# An antibody Fv against the helical face of a DUF721 protein

The binder covers a mostly helical surface where greasy side chains lie among charged ones. A hydrophobic strip gives the antibody something to bury against, while lysines and glutamates around it offer partners for side chains of opposite charge. The target is a DUF721 domain-containing protein from Schleiferiaceae, and the binder is an antibody Fv with a heavy chain (HC) and a light chain (LC). Every structure and binding outcome described here was computed by a model; none was measured.

Target sequence: MKRKNELSLGEVLQLLKKKYGWGDKMMEVAAKNAWYRILGPVAQNHTINISYERQTLTIHLNSSVLREELWMYKEKLIKAINEEIGQEEIVVKNIVLL

Starting binder, HC then LC: VH: EVQLVQSGAEVKKPGESLKISCKASGYTSEYDLIGWVRQMPGKGLEWMGIIDPDDSDTRYSPSFQGQVTISADKSISTAYLQWSSLKASDTAMYYCARKNIFGRYFEYWGQGTLVTVSS VL: DIQMTQSPSSLSASVGDRVTITCQASQDIDIYLNWYQQKPGKAPKLLIYDASSLQTGVPSRFSGSGSGTDFTLTISSLQPEDIATYYCQQLDLRWPATFGQGTKVEIK

A model of the two together, with the target as the first chain:
């Protein structure tokens, strides 16, 4: 949605980072949002539980097919998530697929 | 935004070699795979194989394993389909298509390359 | 390989008719079934992905349903520009993907 004077998500995150620094909660929200944006309907339908701690995103999936596919592309998934978040700093270093 | 532009139609004789190309306009993503599809005259669509241009990891459908070579040059955003020795039965339309590695569908398609192999 | 069987192989319908095309997989493929439209002389175009998700820019008269082994593409009100061959395609876990044999739709 585009309005005059409206900040993008990236602009808002930069302002918050500049003012307060990134805390664990902000990193958690960004990582979870990136997961859903990248995978779309597949993530919506198959994510049972998702959590974030110490730069590790843990995703519990209800599809063994999806889990196996994403395991094969784990390193690219990590990279795609960090690119979607758009920070210079790495937010996700590891992904655990359950 | 993304276009897949394939090389032009080819008329060949049996036994000749051929390499056709599929160039992605604006293609620079390490998250994109390129697949090749054959459509014989009056027939349906058949997947031939798929390549990750980033590391050249290539997978073939069983009936095409050893029959063609799929390759890529990521520096020019181009994938290739190659025959060392064409047969008349290779006469078909060939399409390339692009898939994001995290999706299970092919969103963008090239315009097709008609290959005619006749004596 | 997973075999995909489409029905019917061809059909004729009038403008405004509801058209239904079915696709059956030889084994459970969850929701990983796509539908493509190929107009005469043109490249295939993605219509529906993951059984029921409508691709951007595709008219809302197209819809998909199903899971497991049985899937359906529906055109709620057939239009002249919908003359095409429709293909289902699975990509369950890993290569190879496979197409159904196609369903030719004509206006009559």
């Amino acid at each position: 949605m585009k309005r005059k004077n409206e900040l993008s998500l990236g602009e808002v995150l930069q302002l918050l980072k500049k003012k307060y620094g990134w805390g664990d909660k902000m990193m958690e929200v960004a990582a979870k949002n990136a997961w859903y944006r990248i995978l779309g309907p597949v993530a919506q339908n198959h994510t049972i539980n998702i959590s974030y701690e110490r730069q590790t995103l843990t995703i519990h999936l209800n599809s063994s097919v999806l889990r196996e596919e994403l395991w094969m592309y784990k390193e690219k998934l990590i990279k795609a998530i960090n690119e979607e978040i758009g920070q210079e700093e790495i937010v996700v270093k590891n992904i655990v697929l359950l | 935004e993304v276009q897949l532009v394939q090389s032009g139609a080819e008329v060949k004789k049996p036994g000749e070699s051929l390499k056709i190309s599929c160039k992605a306009s604006g293609y620079t993503s390490e998250y994109d795979l390129i697949g090749w599809v054959r459509q014989m005259p009056g027939k349906g669509l058949e997947w031939m194989g798929i390549i990750d241009p980033d590391d050249s990891d290539t997978r073939y459908s069983p009936s095409f394993q050893g029959q063609v070579t799929i390759s890529a040059d990521k520096s020019i955003s181009t994938a290739y389909l190659q025959w060392s020795s064409l047969k008349a039965s290779d006469t078909a339309m060939y399409y390339c298509a692009r898939k994001n590695i995290f999706g299970r569908y092919f969103e963008y398609w090239g315009q097709g390359t008609l290959v005619t192999v006749s004596s | 390989d997973i075999q995909m069987t489409q029905s019917p192989s061809s059909l004729s319908a009038s403008v405004g008719d509801r058209v239904t095309i079915t696709c059956q997989a030889s084994q459970d493929i969850d929701i990983y079934l796509n539908w493509y439209q190929q107009k005469p002389g043109k490249a295939p175009k993605l219509l529906i992905y993951d059984a029921s998700s409508l691709q951007t820019g595709v008219p809302s008269r197209f819809s998909g349903s199903g899971s497991g082994t049985d899937f359906t593409l529906t055109i709620s009100s057939l239009q002249p520009e919908d003359i095409a061959t429709y293909y289902c395609q699975q990509l369950d876990l890993r290569w190879p993907a496979t197409f159904g044999q196609g369903t030719k739709v004509e206006i009559k």

Numbering runs sequentially along each chain. In the starting model, HC F102 sat in the greasy strip, against target I38, L39, K76, L77 and A80. HC Y31 packed on target K76, A80 and E83, and its side chain hydrogen-bonded to E83 and to the backbone of A80. HC D52 and D54 formed salt bridges with target K76, HC E30 with K79, and HC R104 with E69. On the light chain, L93 packed on target V65 and E68.

## Trial 1: HC Y31→F + LC D30→N + LC D92→N + LC L93→V

Incorporating HC Y31→F with LC D30→N, D92→N and L93→V was predicted to reduce affinity severely, so the start remained the running best. The model gave no reliable placement for this variant, which leaves only the old contacts to reason from. F keeps the aromatic ring of HC Y31 but lacks the hydroxyl needed for its hydrogen bonds to target E83 and the A80 backbone. That loss may have mattered, though three LC substitutions changed alongside it.

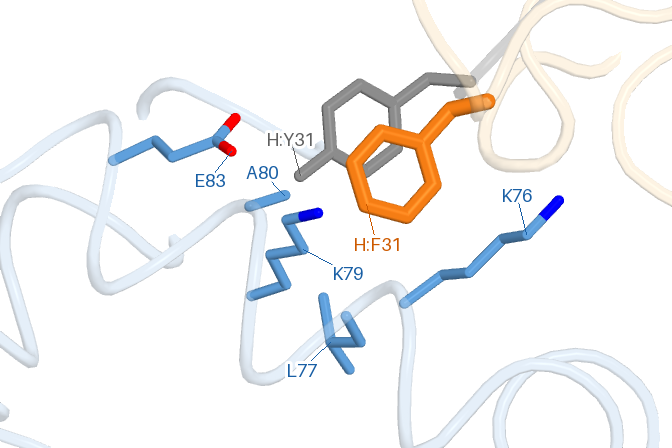
Close-up of HC Y31→F laid onto the earlier design's pose, with the old side chain gray, the new one orange and target residues K76, L77, K79, A80 and E83 blue. In every panel, a dashed line is a polar contact in that particular model; the text counts only contacts that most of the models share.

## Trial 2: HC D52→N + LC D92→N

For the HC D52→N + LC D92→N variant, the predicted strength of binding persisted, about level with the running best, which stayed as it was. N52 is neutral, so the salt bridge with target K76 was gone, leaving only light contact with K76 and Y73. LC N92 grazed target V65 just as D92 had. HC D54 still paired with K76, which may be why the loss cost so little.

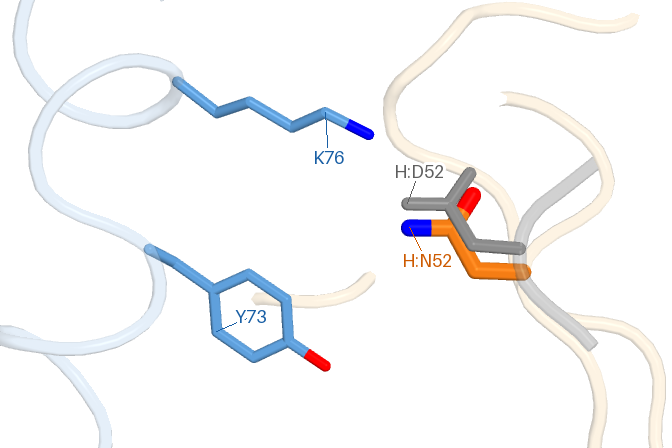
Close-up of HC D52→N beside target residues Y73 and K76.

## Trial 3: HC Y31→W + LC R94→D

Annotation for HC Y31→W + LC R94→D: the variant was predicted to bind the target much worse, and the running best was kept. Again no dependable pose emerged. W is aromatic but bulkier than Y and has no hydroxyl, so it may not have fitted the space or the hydrogen bonds that Y31 used around target A80 and E83. LC R94 had lain near target E68, where D would bring like charge together, so the blame cannot be divided.

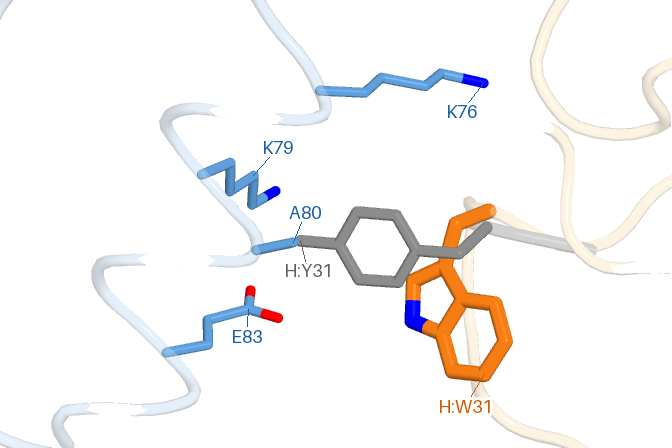
Close-up of HC Y31→W laid onto the earlier design's pose, with target residues K76, K79, A80 and E83.

## Trial 4: HC F102→I + LC D30→E + LC Y49→R + LC D50→Y

With HC F102→I and LC D30→E, Y49→R and D50→Y, the binder was expected to bind far less tightly, and it was not carried forward. The model could not settle on a pose. HC F102 had filled the strip formed by target I38, L39, K76, L77 and A80; I is also greasy, but smaller and not aromatic, so it may have filled that strip poorly. The LC residues had made only light contacts, with target H46, S63, P41 and V42, but their part in the loss is unknown.

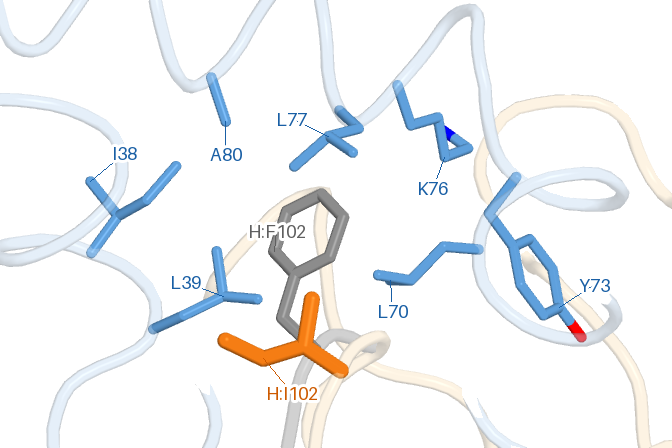
Close-up of HC F102→I with target residues I38, L39, L70, Y73, K76, L77 and A80.

## Trial 5: HC F102→M + LC Y32→F

Incorporating HC F102→M + LC Y32→F was predicted to reduce affinity by a large margin, leaving the running best unchanged. No trustworthy pose was found here either. M is hydrophobic and flexible but has no ring, so it may be a weak stand-in for F102 against the target's greasy strip. LC Y32, which had lightly touched target V42, H46, S63, V65 and L66, lost its hydroxyl in the same step.

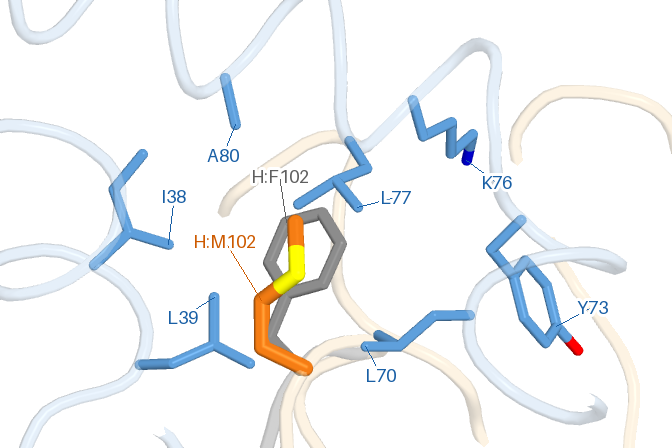
Close-up of HC F102→M with target residues I38, L39, L70, Y73, K76, L77 and A80.

## Trial 6: HC Y31→D + LC L93→F

For the HC Y31→D + LC L93→F variant, the predicted strength of binding shrank greatly, and the running best stood. The interface could not be placed with confidence. D at HC 31 gives up the aromatic ring and puts a negative charge where Y31 had met target E83, so repulsion is a plausible cause. LC L93→F enlarged a side chain that had packed on target V65 and E68, and its share remains open.

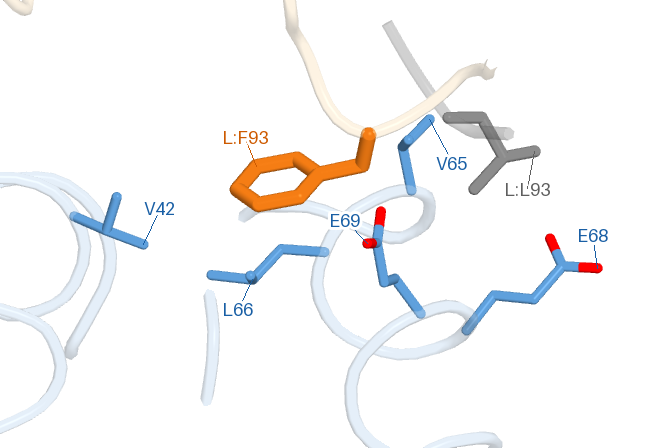
Close-up of LC L93→F with target residues V42, V65, L66, E68 and E69.

## Trial 7: HC G103→K + LC W95→K

Annotation for HC G103→K + LC W95→K: the pair was predicted to bind the target better, and both substitutions were carried forward in a new running best. HC G103 had only brushed target E69. The K103 side chain hydrogen-bonded to the backbone of target I38, a contact that G, with no side chain, could not make. LC 95 had no steady target contact before or after, while LC Y32 now packed on target V42. The new hydrogen bond is the likelier source of the gain, but the two substitutions were not separated.

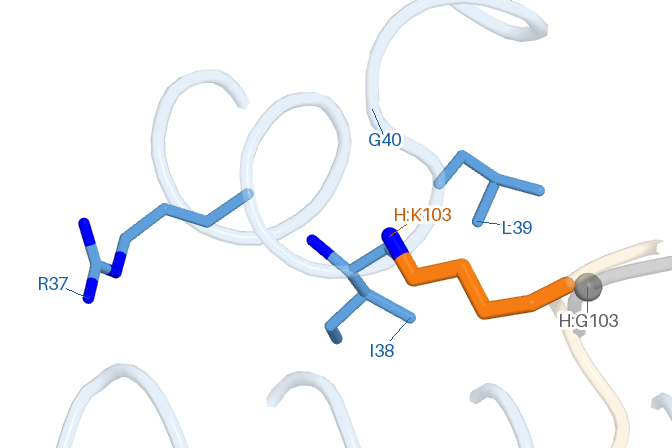
Close-up of HC G103→K with target residues R37, I38, L39 and G40.

## Trial 8: HC E30→T + HC L33→F + HC F102→L + LC L93→I

With HC E30→T, L33→F and F102→L plus LC L93→I, the binder was expected to bind much less tightly, and none of these was kept. No usable pose resulted. HC E30→T removed the charge that had paired with target K79, and HC F102→L swapped the ring in the greasy strip for a smaller side chain. Either could have hurt. HC L33 had only grazed target Y73, and LC L93 had packed on target E69.

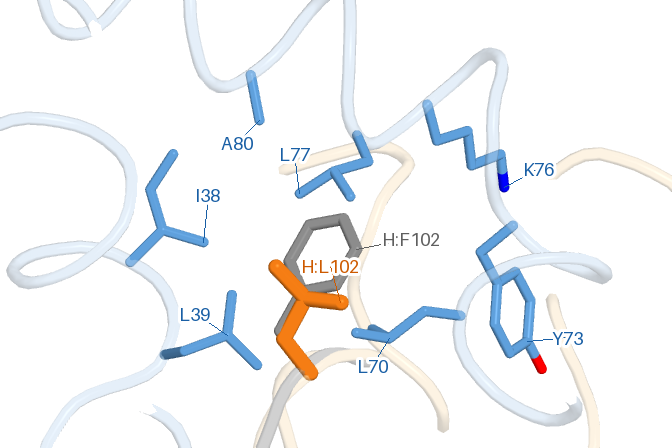
Close-up of HC F102→L laid onto the earlier design's pose, with target residues I38, L39, L70, Y73, K76, L77 and A80.

## Trial 9: HC Y31→Q + HC L33→M + HC K103→L + HC R104→K

Incorporating HC Y31→Q, L33→M, K103→L and R104→K was predicted to reduce affinity drastically, so the running best held. This time the contacts could be read. Q31 packed only on target A80, without the hydrogen bonds of Y31 or its packing on K76 and E83. L103 packed on target L39 but could not replace the hydrogen bond from K103 to the I38 backbone. K104 kept the salt bridge with target E69, so the losses at 31 and 103 look more telling, although the trial does not separate them.

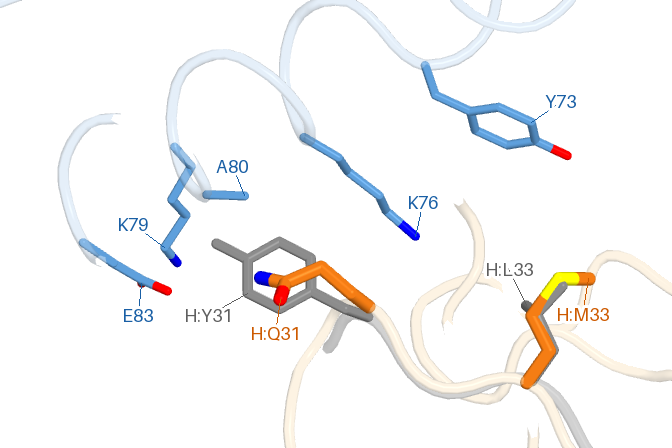
Close-up of HC Y31→Q and HC L33→M with target residues Y73, K76, K79, A80 and E83.

## Trial 10: HC D52→E + HC I101→Y

For the HC D52→E + HC I101→Y variant, the predicted strength of binding shrank, and the running best was retained. At the substituted positions little seemed to change: E52 still bridged to target K76, and Y101 still packed on target Y73 and K76. The losses lay nearby, in the hydrogen bond from the HC E30 backbone to K76, the HC D54 salt bridge with K76 and the LC Y32 hydrogen bond to H46. Both new side chains are larger, so crowding may have disturbed their neighbors.

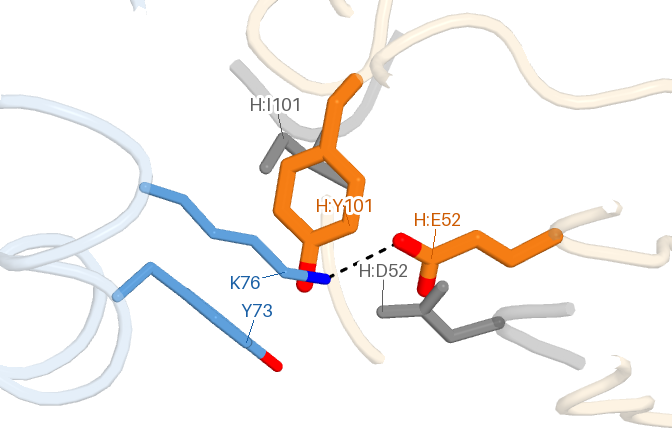
Close-up of HC I101→Y and HC D52→E with target residues Y73 and K76.

## Trial 11: HC R104→M + LC P96→K

Annotation for HC R104→M + LC P96→K: the pair was predicted to bind the target better, and both joined the running best. M104 gave up the salt bridge with target E69 and lightly touched V42 instead. HC R59 now bridged to E69, HC D52 hydrogen-bonded to target Y73, and K103 reached the backbone of R37 as well as I38. LC 96 had no steady target contact. The charge handed over from R104 to R59 may explain how E69 stayed satisfied, but not which substitution brought the gain.

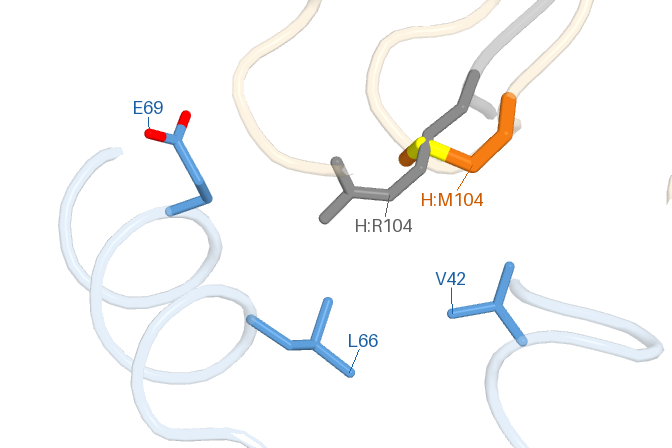
Close-up of HC R104→M with target residues V42, L66 and E69.

## Trial 12: HC K103→G + LC D30→T + LC R94→G + LC K95→W

With HC K103→G and LC D30→T, R94→G and K95→W, the binder was expected to bind far less tightly, and the running best was unchanged. G103 lost the hydrogen bonds to the backbone of target R37 and I38. LC G94 lost salt bridges with target E68 and E69, and LC W95 lost one with E69 while still packing on Y73. LC T30 no longer reached target N45. The broad loss of polar and charged contacts fits the result without singling out a culprit.

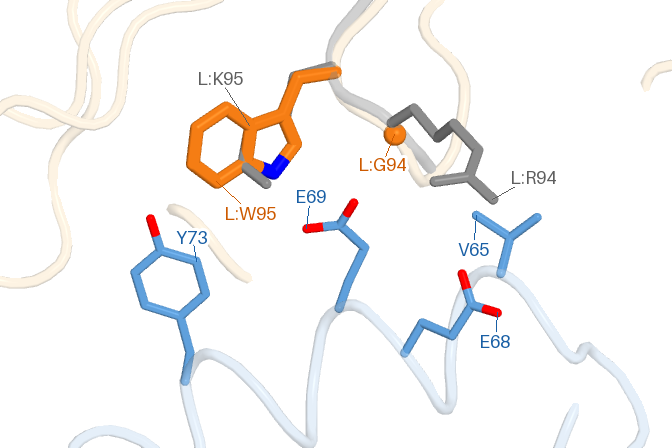
Close-up of LC R94→G and LC K95→W with target residues V65, E68, E69 and Y73.

## Trial 13: HC K103→G + LC Y49→W

Incorporating HC K103→G + LC Y49→W was predicted to reduce affinity heavily, so K103 and Y49 stayed. LC W49 packed on target P41 just as Y49 had, whereas G103 again made no steady contact. The salt bridge between HC R59 and target E69 also disappeared. Losing the K103 side chain is therefore the more likely cause, though W49 was not tested alone.

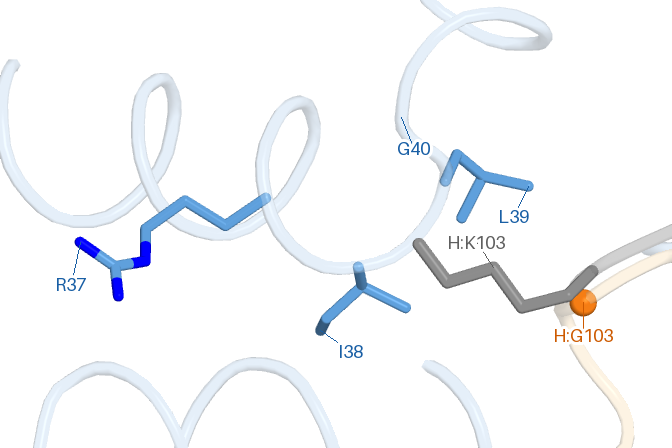
Close-up of HC K103→G with target residues R37, I38, L39 and G40.

## Trial 14: HC D54→Y + LC Y49→H

For the HC D54→Y + LC Y49→H variant, the predicted strength of binding persisted, roughly matching the running best, which was kept. Y54 carries no negative charge and only skimmed target K76, and LC H49 lost its packing on target P41. HC D52 still faced K76, so one acid there may be enough.

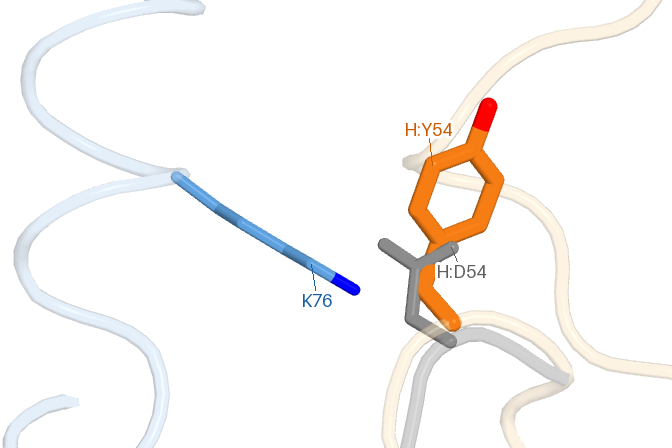
Close-up of HC D54→Y beside target residue K76.

## Trial 15: HC F102→D + HC K103→S

Annotation for HC F102→D + HC K103→S: the variant was predicted to bind the target much worse, and neither substitution was kept. The model offered no reliable pose. D would put a charge into the greasy strip where F102 packed on target I38, L39, L70, K76 and L77, an unfavorable exchange. S103 is also much shorter than K, so the hydrogen bonds to the R37 and I38 backbone were probably at risk too.

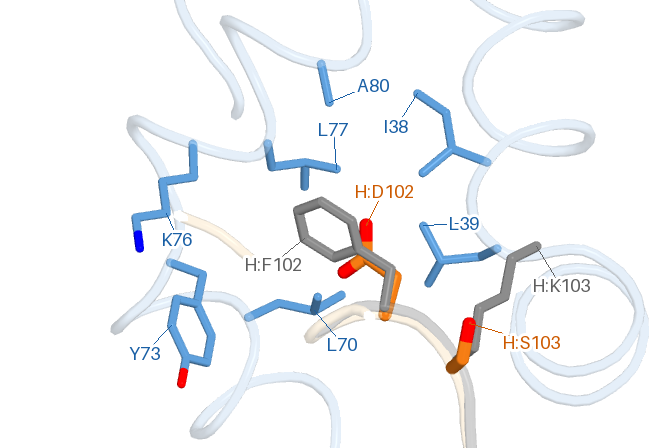
Close-up of HC F102→D and HC K103→S laid onto the earlier design's pose, with target residues I38, L39, L70, Y73, K76, L77 and A80.

## Trial 16: LC I31→S + LC Y32→S

With LC I31→S + LC Y32→S, the binder was expected to bind less tightly, and the running best remained. I31 had packed on target P41 and N45, and Y32 on V42 and H46 with a hydrogen bond to H46. S31 hydrogen-bonded to H46 and S32 packed on V65, but the whole binder shifted, and HC R59 lost its salt bridge with E69. Small polar side chains probably buried too little surface here.

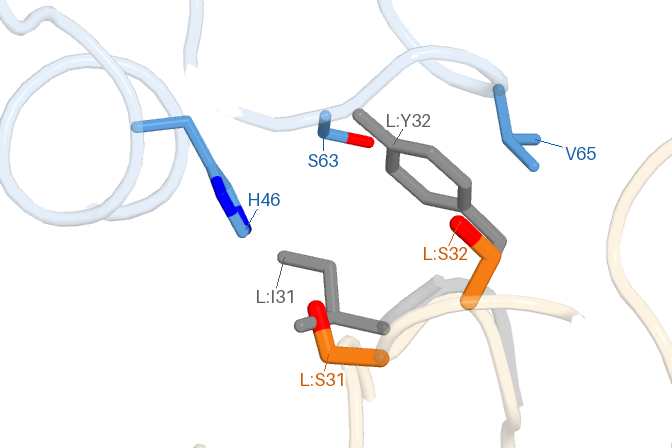
Close-up of LC Y32→S and LC I31→S, the old binder laid onto the new pose, with target residues H46, S63 and V65.

## Trial 17: HC I101→L + LC D30→T + LC D92→L + LC R94→M

Incorporating HC I101→L with LC D30→T, D92→L and R94→M was predicted to boost affinity, and all four substitutions entered the running best. L101 packed on target Y73 and K76 as I101 had. LC T30 packed on and hydrogen-bonded to target H46, and L92 lightly touched V65, L66 and E69. M94 gave up its salt bridges with E68 and E69 to pack on Y73, which HC F102 now also met. Added greasy contact around Y73 may have outweighed the lost charge pairs, but no single substitution can take the credit.

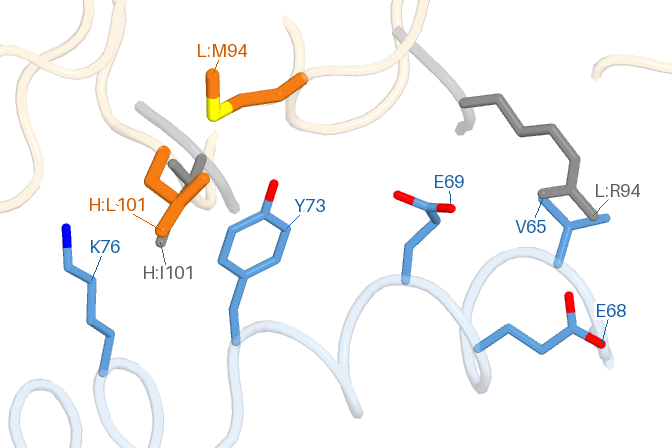
Close-up of HC I101→L and LC R94→M with target residues V65, E68, E69, Y73 and K76.

## The final design

The variant from trial 17 was the best overall, with predicted binding far stronger than the start's. It differs from the start by HC I101→L, G103→K and R104→M, and by LC D30→T, D92→L, R94→M, W95→K and P96→K.

Final binder, HC then LC: VH: EVQLVQSGAEVKKPGESLKISCKASGYTSEYDLIGWVRQMPGKGLEWMGIIDPDDSDTRYSPSFQGQVTISADKSISTAYLQWSSLKASDTAMYYCARKNLFKMYFEYWGQGTLVTVSS VL: DIQMTQSPSSLSASVGDRVTITCQASQDITIYLNWYQQKPGKAPKLLIYDASSLQTGVPSRFSGSGSGTDFTLTISSLQPEDIATYYCQQLLLMKKATFGQGTKVEIK

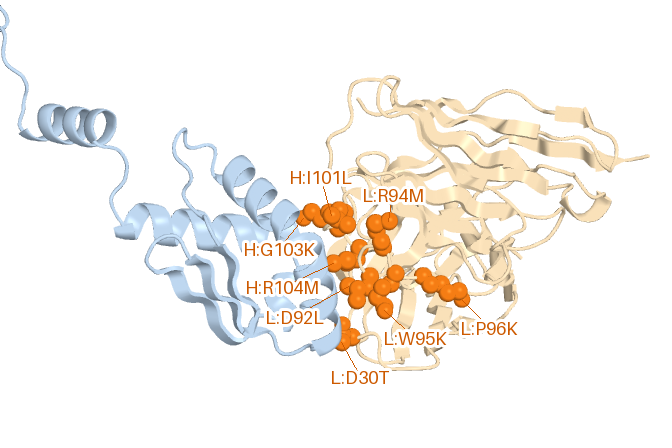
The whole final complex, with the target pale blue, the binder pale orange and the side chains that differ from the start shown as orange spheres.

## What this target wants from a binder

The predictions favor an aromatic anchor at HC 102, where F lies in the greasy strip around target I38, L39, L77 and A80. I, M, L and D there all came with large predicted losses, though always alongside other substitutions. They also favor Y at HC 31, which combines a ring with a hydroxyl near target A80 and E83; F, W, D and Q each appeared in variants that fared far worse, again never alone.

At HC 103, a long side chain that can hydrogen-bond to the backbone of target R37 and I38 looks valuable. K arrived with a gain, and G, L and S each coincided with a large loss. Near target K76, acids at HC 52 and 54 seem partly interchangeable: losing either one's charge was tolerated while the other remained. Losing both was never tried.

On the light chain, the predictions favor keeping I31 and Y32 as substantial side chains against target P41, V42 and H46, rather than trimming both to S. Around target Y73, greasy side chains such as HC L101 and LC M94 belong to the best design, though their separate worth is unknown. Salt bridges to target E69 appear negotiable, since the design improved after HC R104 gave its own up. What to avoid, on these predictions, is a charge in the greasy strip, a negative charge beside target E83, or the loss of the HC 103 side chain.